A minibinder against an immunity 8 family protein

The target is an immunity 8 family protein from Betaproteobacteria.

Target sequence: MRAQLKEMYSLQIPEMLKDFRPEASRNFGISIRLMIGPEGADQSESFDILVCTPTWIQDRLREEGCIWGRHMLITQEYDYKLILQSLSAYISSCTGKDWDEVANKVARIAAWEFEDYRPLN

Starting binder sequence: SKKARIKADLLEIGRPLLAEYVAEGKTLKEFRKAMHPYREEQKAASGLTRKQMFAIKDEVMDELYEKWIAAQ

The two are predicted to dock like this:
């Protein structure tokens, strides 16, 4: 069984990601929702990843002192094709005997909707 | 509207399923996973996009989450 990216979008952006033009292409941080499911099936689940730039990270560090580096794709600037290619390459490398094994591999880079550590923490 | 109907349908399924899972001592994760096939059925039947269905699912699951917490 292999993971397949079915769709990606952001709740922060009303237009399609391919058409998105941030005001500062080298200073942005957006949450992208990845709809990922088994290759050859229509079912999908959500995996959320923060796509951001070094300048955005520096601004957050100035405000917060430190940040956790989980579920991030760090890019120099907003480049839709590079973002899509990078995500698709990792996702297509996620294989396993069943969906749970595959989804756990995808969860290494993105927050899986069914990963329930402590919903009330 | 189509959104309102789908939301109502998912809540009609979710409320008794929630009560069953609470009574059986199952986890919130198990309940959330049990709702997932109904989300997929509604998407397939309605022709909505994944984004539209997920937004409806978020509204449904937020309401059911409040009931889950109240039942603990």
């Amino acid at each position: 069984m292999r993971a397949q990216l079915k769709e990606m979008y952001s709740l922060q952006i009303p237009e399609m990601l391919k058409d998105f033009r941030p005001e500062a292409s080298r200073n942005f941080g957006i949450s992208i929702r990845l709809m990922i499911g088994p290759e050859g099936a229509d079912q999908s689940e959500s995996f959320d990843i923060l796509v951001c730039t070094p300048t955005w990270i520096q601004d957050r560090l100035r405000e917060e002192g430190c940040i956790w580096g989980r579920h991030m794709l760090i890019t120099q600037e907003y480049d839709y094709k590079l973002i899509l290619q990078s995500l698709s390459a990792y996702i297509s490398s996620c294989t396993g005997k069943d969906w749970d094994e595959v989804a756990n591999k995808v969860a290494r880079i993105a927050a899986w909707e069914f990963e329930d550590y402590r919903p009330l923490n | 509207s189509k959104k309102a109907r789908i939301k109502a349908d998912l809540l009609e399924i979710g409320r008794p399923l929630l009560a069953e899972y609470v009574a059986e001592g199952k986890t919130l994760k198990e309940f959330r996973k049990a709702m997932h096939p109904y989300r997929e059925e509604q998407k397939a039947a309605s022709g909505l996009t994944r984004k539209q269905m997920f937004a409806i699912k978020d509204e449904v699951m937020d309401e059911l989450y409040e009931k889950w917490i109240a039942a603990q």

All structures and changes in binding described here come from prediction, not measurement.

The first mutant, Arg32→Leu in the binder's second helix, leaves computed binding about the same. Arginine hydrogen-bonds to the backbone of target Glu113 and rests against target Phe114. Leucine cannot form that bond, but it keeps the Phe114 contact and adds one with target Tyr117. The nonpolar contact may make up for the polar one. The starting sequence remains the working design.

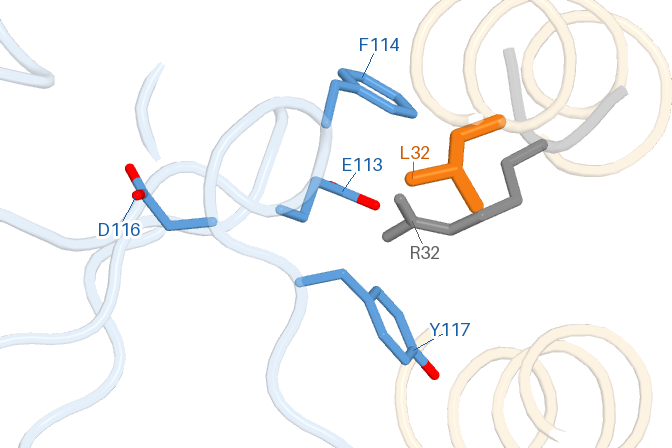
Arg32→Leu near target Glu113, Phe114 and Tyr117, with the old side chain in gray, the new one in orange and target residues in blue. These views use one predicted model apiece and draw its polar contacts as dashes; only those that persist from model to model count as bonds in the text.

Leu28→His, one turn earlier in the same helix, also makes little difference to computed binding. Leucine has no lasting contact with the target, whereas histidine lies against target Tyr117. Reaching this ring brings no evident benefit, and Leu28 stays.

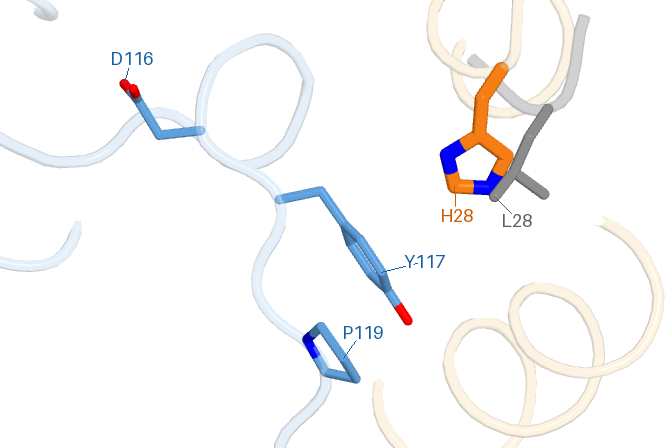
Leu28→His near target Asp116, Tyr117 and Pro119.

With Lys51→Arg in the third helix, computed binding holds roughly level. Both side chains lie against target Tyr9, and arginine adds hydrogen bonds to the backbone of target Ser10 and Ile13. Such bonds replace bonds to water, so their net worth may be small. The edit is not kept.

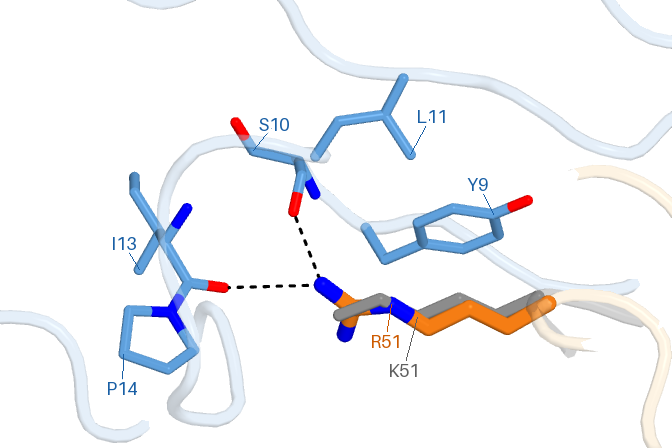
Lys51→Arg beside target Tyr9, Ser10 and Ile13.

Computed binding goes down with Lys43→Met. This second-helix lysine forms a salt bridge with target Asp42, while methionine, similar in length but uncharged, finds no regular partner. Losing the charge pair is the likely cost, and the working design retains lysine.

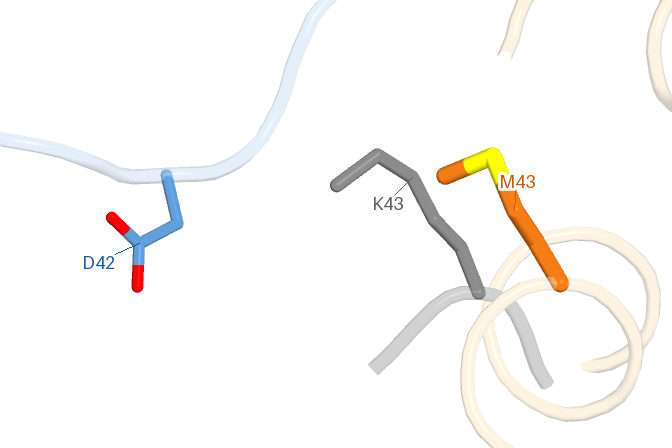
Lys43→Met near target Asp42.

Lys29→Arg, early in the second helix, sends computed binding down. Lysine touches target Asp116. Arginine preserves that contact and the positive charge, and adds a hydrogen bond to the backbone of target Phe114. Elsewhere, binder Arg39 loses its bond to the backbone of target Ser44, but this also happens in the neutral mutants above. The contacts do not explain the decline, and the edit is dropped.

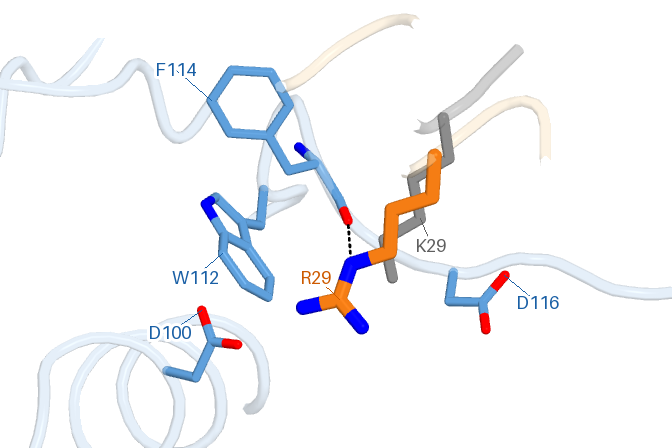
Lys29→Arg among target Asp100, Trp112, Phe114 and Asp116.

The mutant Ile69→Glu shows no real change in computed binding. Near the end of the third helix, neither side chain engages the target consistently, which probably explains why so different a residue is tolerated. Isoleucine remains.

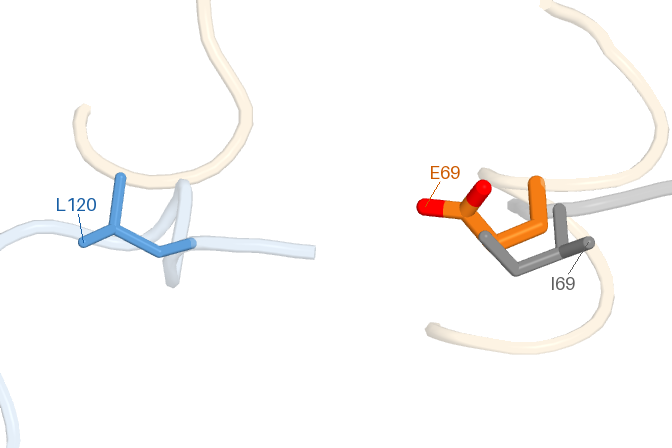
Ile69→Glu with target Leu120.

For Glu40→Ser, computed binding is again about the same. The second-helix glutamate touches target Gln43, and the shorter serine gives up that contact without making another. The contact appears dispensable, and the working design is unchanged.

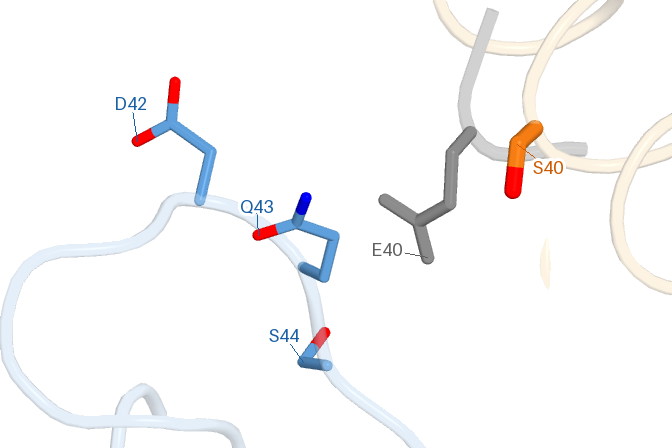
Glu40→Ser near target Asp42, Gln43 and Ser44.

Phe54→Glu, in the third helix, makes computed binding go up. The phenylalanine ring sits against target Arg33, Met35, Ser46 and Glu113. Glutamate still touches Arg33 and Met35, reaches target Tyr9 and Leu11, and forms a salt bridge with Arg33. A carboxylate plausibly suits this exposed arginine on the target's sheet better than a ring does.

The binder also shifts on the target. Its Lys51 gains contact with target Leu11 and a hydrogen bond to the backbone of Ile13, and its Lys57 bonds to target Ser46. Binder Arg32 and Arg39 lose their bonds to the target backbone, and binder His36 leaves target Glu45. The gain may therefore reflect the new seating as well as the salt bridge. This mutant becomes the working design.

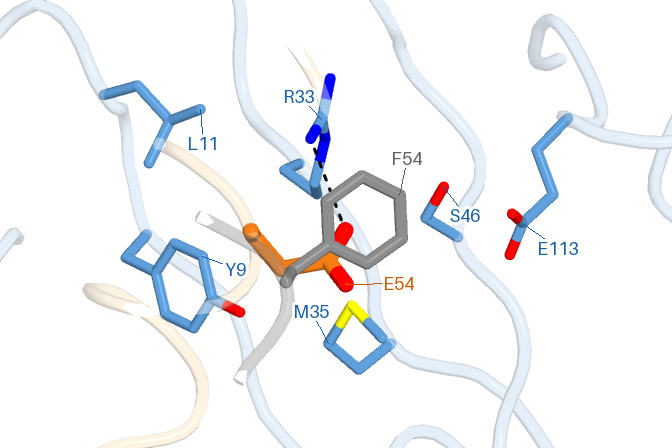
Phe54→Glu among target Tyr9, Leu11, Arg33, Met35, Ser46 and Glu113.

With Arg39→Ala, computed binding goes down sharply. The arginine reaches from the second helix to form a salt bridge with target Glu113, which alanine cannot do. In the mutant, binder Glu54 lies close to the like charge of Glu113 and loses target Leu11, while binder Lys57 loses its bond to target Ser46. Arg39 thus seems both to hold Glu113 and to offset its charge near Glu54. It stays in place.

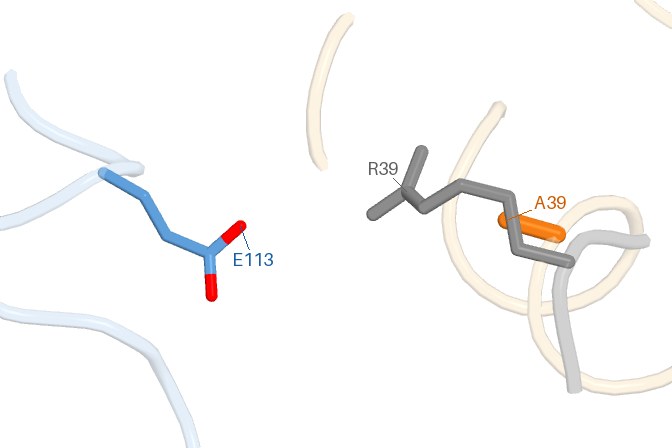
Arg39→Ala with target Glu113.

Lys29→Leu brings computed binding down. In the working design, this lysine touches target Phe114 and Asp116, and leucine keeps only Phe114. Binder Arg32, His36 and Arg50 regain hydrogen bonds to the target backbone, without making up the deficit. A nonpolar side chain may be a poor neighbour for the aspartate, although the arginine mutant shows that polarity alone is not enough. Lysine is retained.

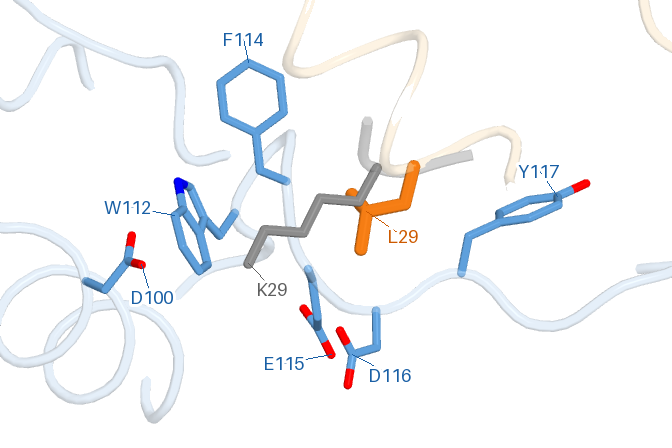
Lys29→Leu near target Asp100, Phe114 and Asp116.

Computed binding goes down steeply for Lys57→His. This third-helix lysine forms a salt bridge with target Glu113 and a hydrogen bond with target Ser46, despite lying near the positive charge of target Arg33. With histidine, the prediction cannot place the binder reliably, so no new contacts can be described. A shorter, mostly neutral side chain presumably cannot do the lysine's work, and the edit is discarded.

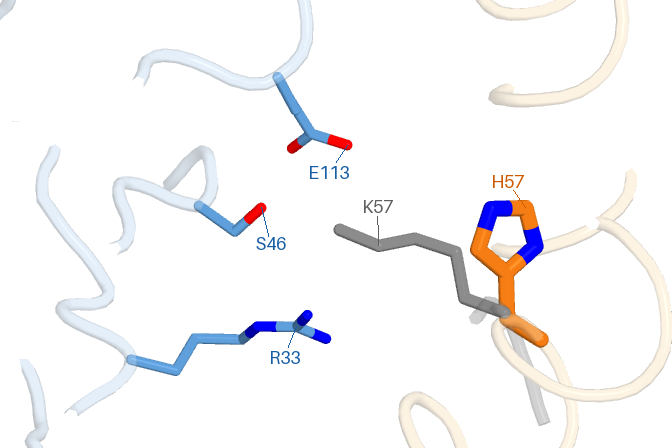
Lys57→His near target Arg33, Ser46 and Glu113.

Thr27→Tyr, in the loop before the second helix, has little effect on computed binding. Threonine stays clear of the target, but tyrosine lies along Tyr117, Arg118 and Pro119 in the target's tail. Binder Leu18 and Val22 also meet target Leu120, and the Val22 backbone bonds to target Asn121. Meanwhile, salt bridges disappear between binder Lys33 and target Asp100, and between binder Arg39 and target Glu113. The gains and losses may cancel, and threonine stays.

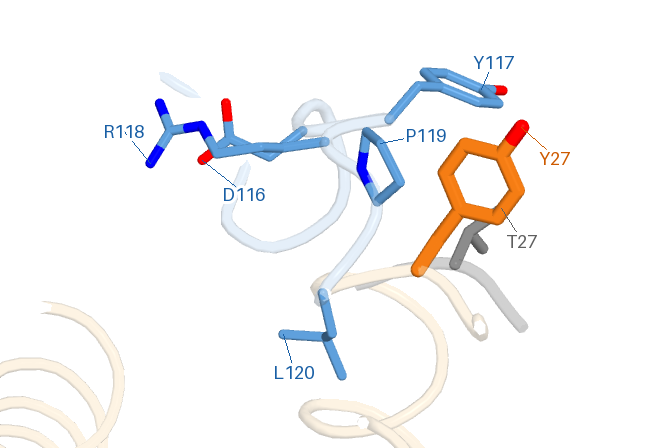
Thr27→Tyr beside target Tyr117, Arg118, Pro119 and Leu120.

Computed binding goes up with His36→Lys, midway along the second helix. In the working design, histidine only grazes target Ser44 and Phe114. Lysine hydrogen-bonds to the Ser44 backbone and lies against the Phe114 ring. Its flexible chain probably spans the gap better, and its charge should suit the acidic surroundings. The edit joins Glu54 in the working design.

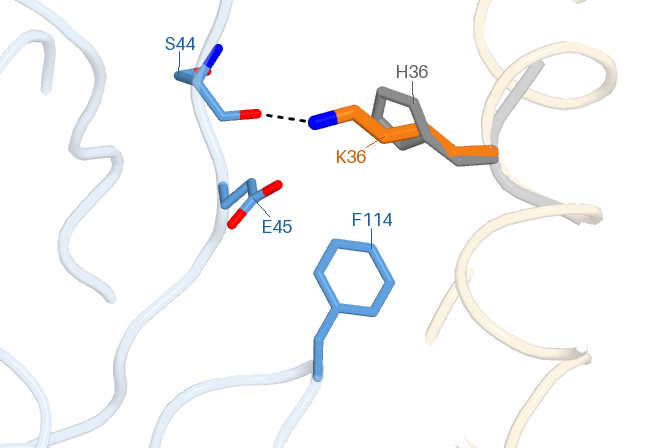
His36→Lys near target Ser44, Glu45 and Phe114.

Lys29→Gln leaves computed binding essentially level. Lysine now forms a salt bridge with target Asp100, touches target Phe114 and Asp116, and bonds to Asp116 through its own backbone. Glutamine lacks the salt bridge, but still touches Phe114 and Asp116 and hydrogen-bonds to the Phe114 backbone. Positive charge therefore seems optional here. A slender polar side chain may be what matters, since leucine and the bulkier arginine both do worse, albeit in earlier designs. Lys29 is kept.

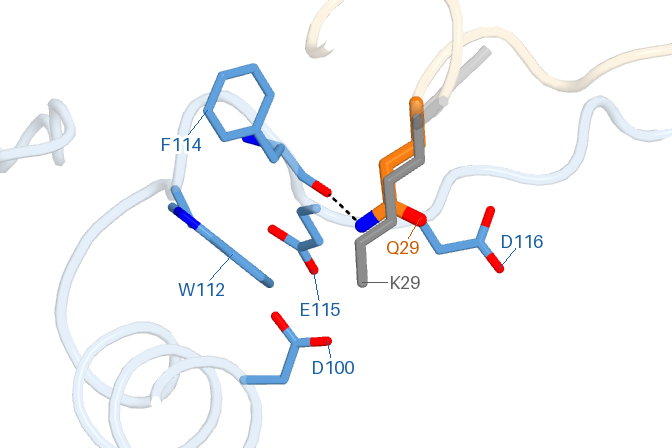
Lys29→Gln among target Asp100, Phe114 and Asp116.

When Arg39→Ala is made in the design carrying Lys36, computed binding again goes down sharply. The arginine's salt bridge to target Glu113 vanishes, and binder Lys36 pairs with that glutamate instead. Even so, binder Glu54 again loses target Leu11, and binder Lys57 loses target Ser46. A positive charge arriving from another position is apparently no substitute, so Arg39 remains.

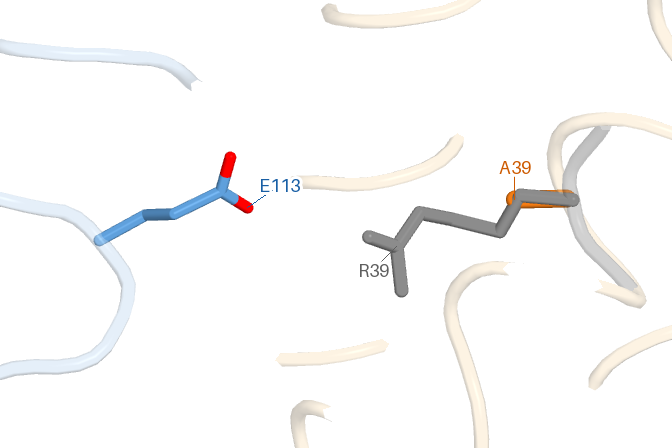
Arg39→Ala in the Lys36 design, with target Glu113.

Gln42→His produces no appreciable change in computed binding. Neither side chain at this second-helix position makes regular contact with the target, consistent with the neutral result. The edit is not adopted.

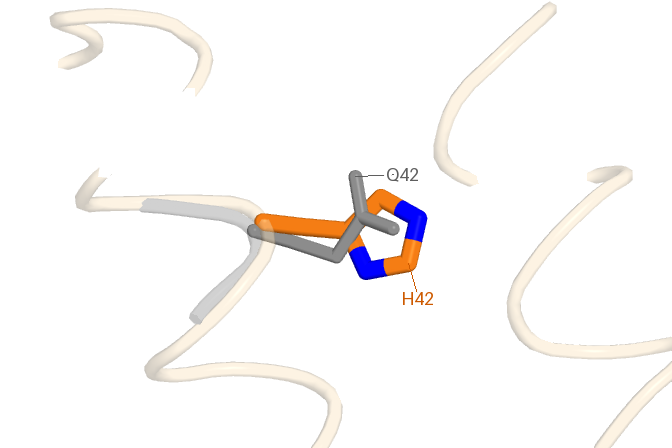
Gln42→His, with no target residue close enough to be drawn.

The best design overall carries His36→Lys/Phe54→Glu. Its computed binding is far above that of the starting binder, and its interface is predicted with confidence.

Final binder sequence: SKKARIKADLLEIGRPLLAEYVAEGKTLKEFRKAMKPYREEQKAASGLTRKQMEAIKDEVMDELYEKWIAAQ

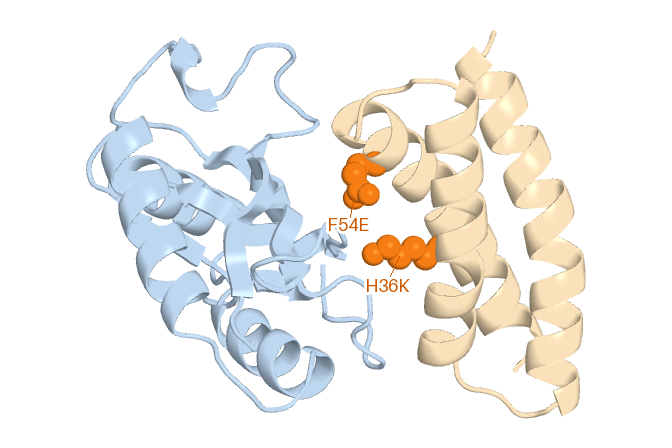
The final complex, with the target in pale blue, the binder in pale orange and the side chains that differ from the start as orange spheres.

Against this target, the predictions favor long, charged side chains placed to meet particular partners. Binder Arg39 and Lys57 both pair with target Glu113, and the replacements tried at these positions cause the largest computed losses. Position 54 does better with glutamate than phenylalanine, joining binder Asp58 in pairing with target Arg33 while touching target Leu11 and Met35. Position 36 does better with lysine than histidine, linking the target's Ser44 backbone and Phe114 ring.

Around this core, binder Lys29, Arg32 and Lys33 flank target Phe114, with the lysines also reaching target Asp100. Binder Arg50 lies against target Met35, and binder Lys51 against target Tyr9 and Leu11. Positions 32 and 51 tolerate leucine and arginine respectively in the starting design, while position 29 is best served by lysine or glutamine.

The predictions argue against alanine at binder position 39, histidine at 57, and leucine or arginine at 29. Methionine at 43 is also unfavorable in the starting design, although the lysine's salt bridge is not among the final contacts. Added contact with the target's tail, from Tyr117 onward, brings no computed gain in these mutants, nor do the edits at peripheral binder positions 40, 42 and 69. What the predictions favor most is keeping both positive partners of target Glu113 while offering target Arg33 a carboxylate from position 54.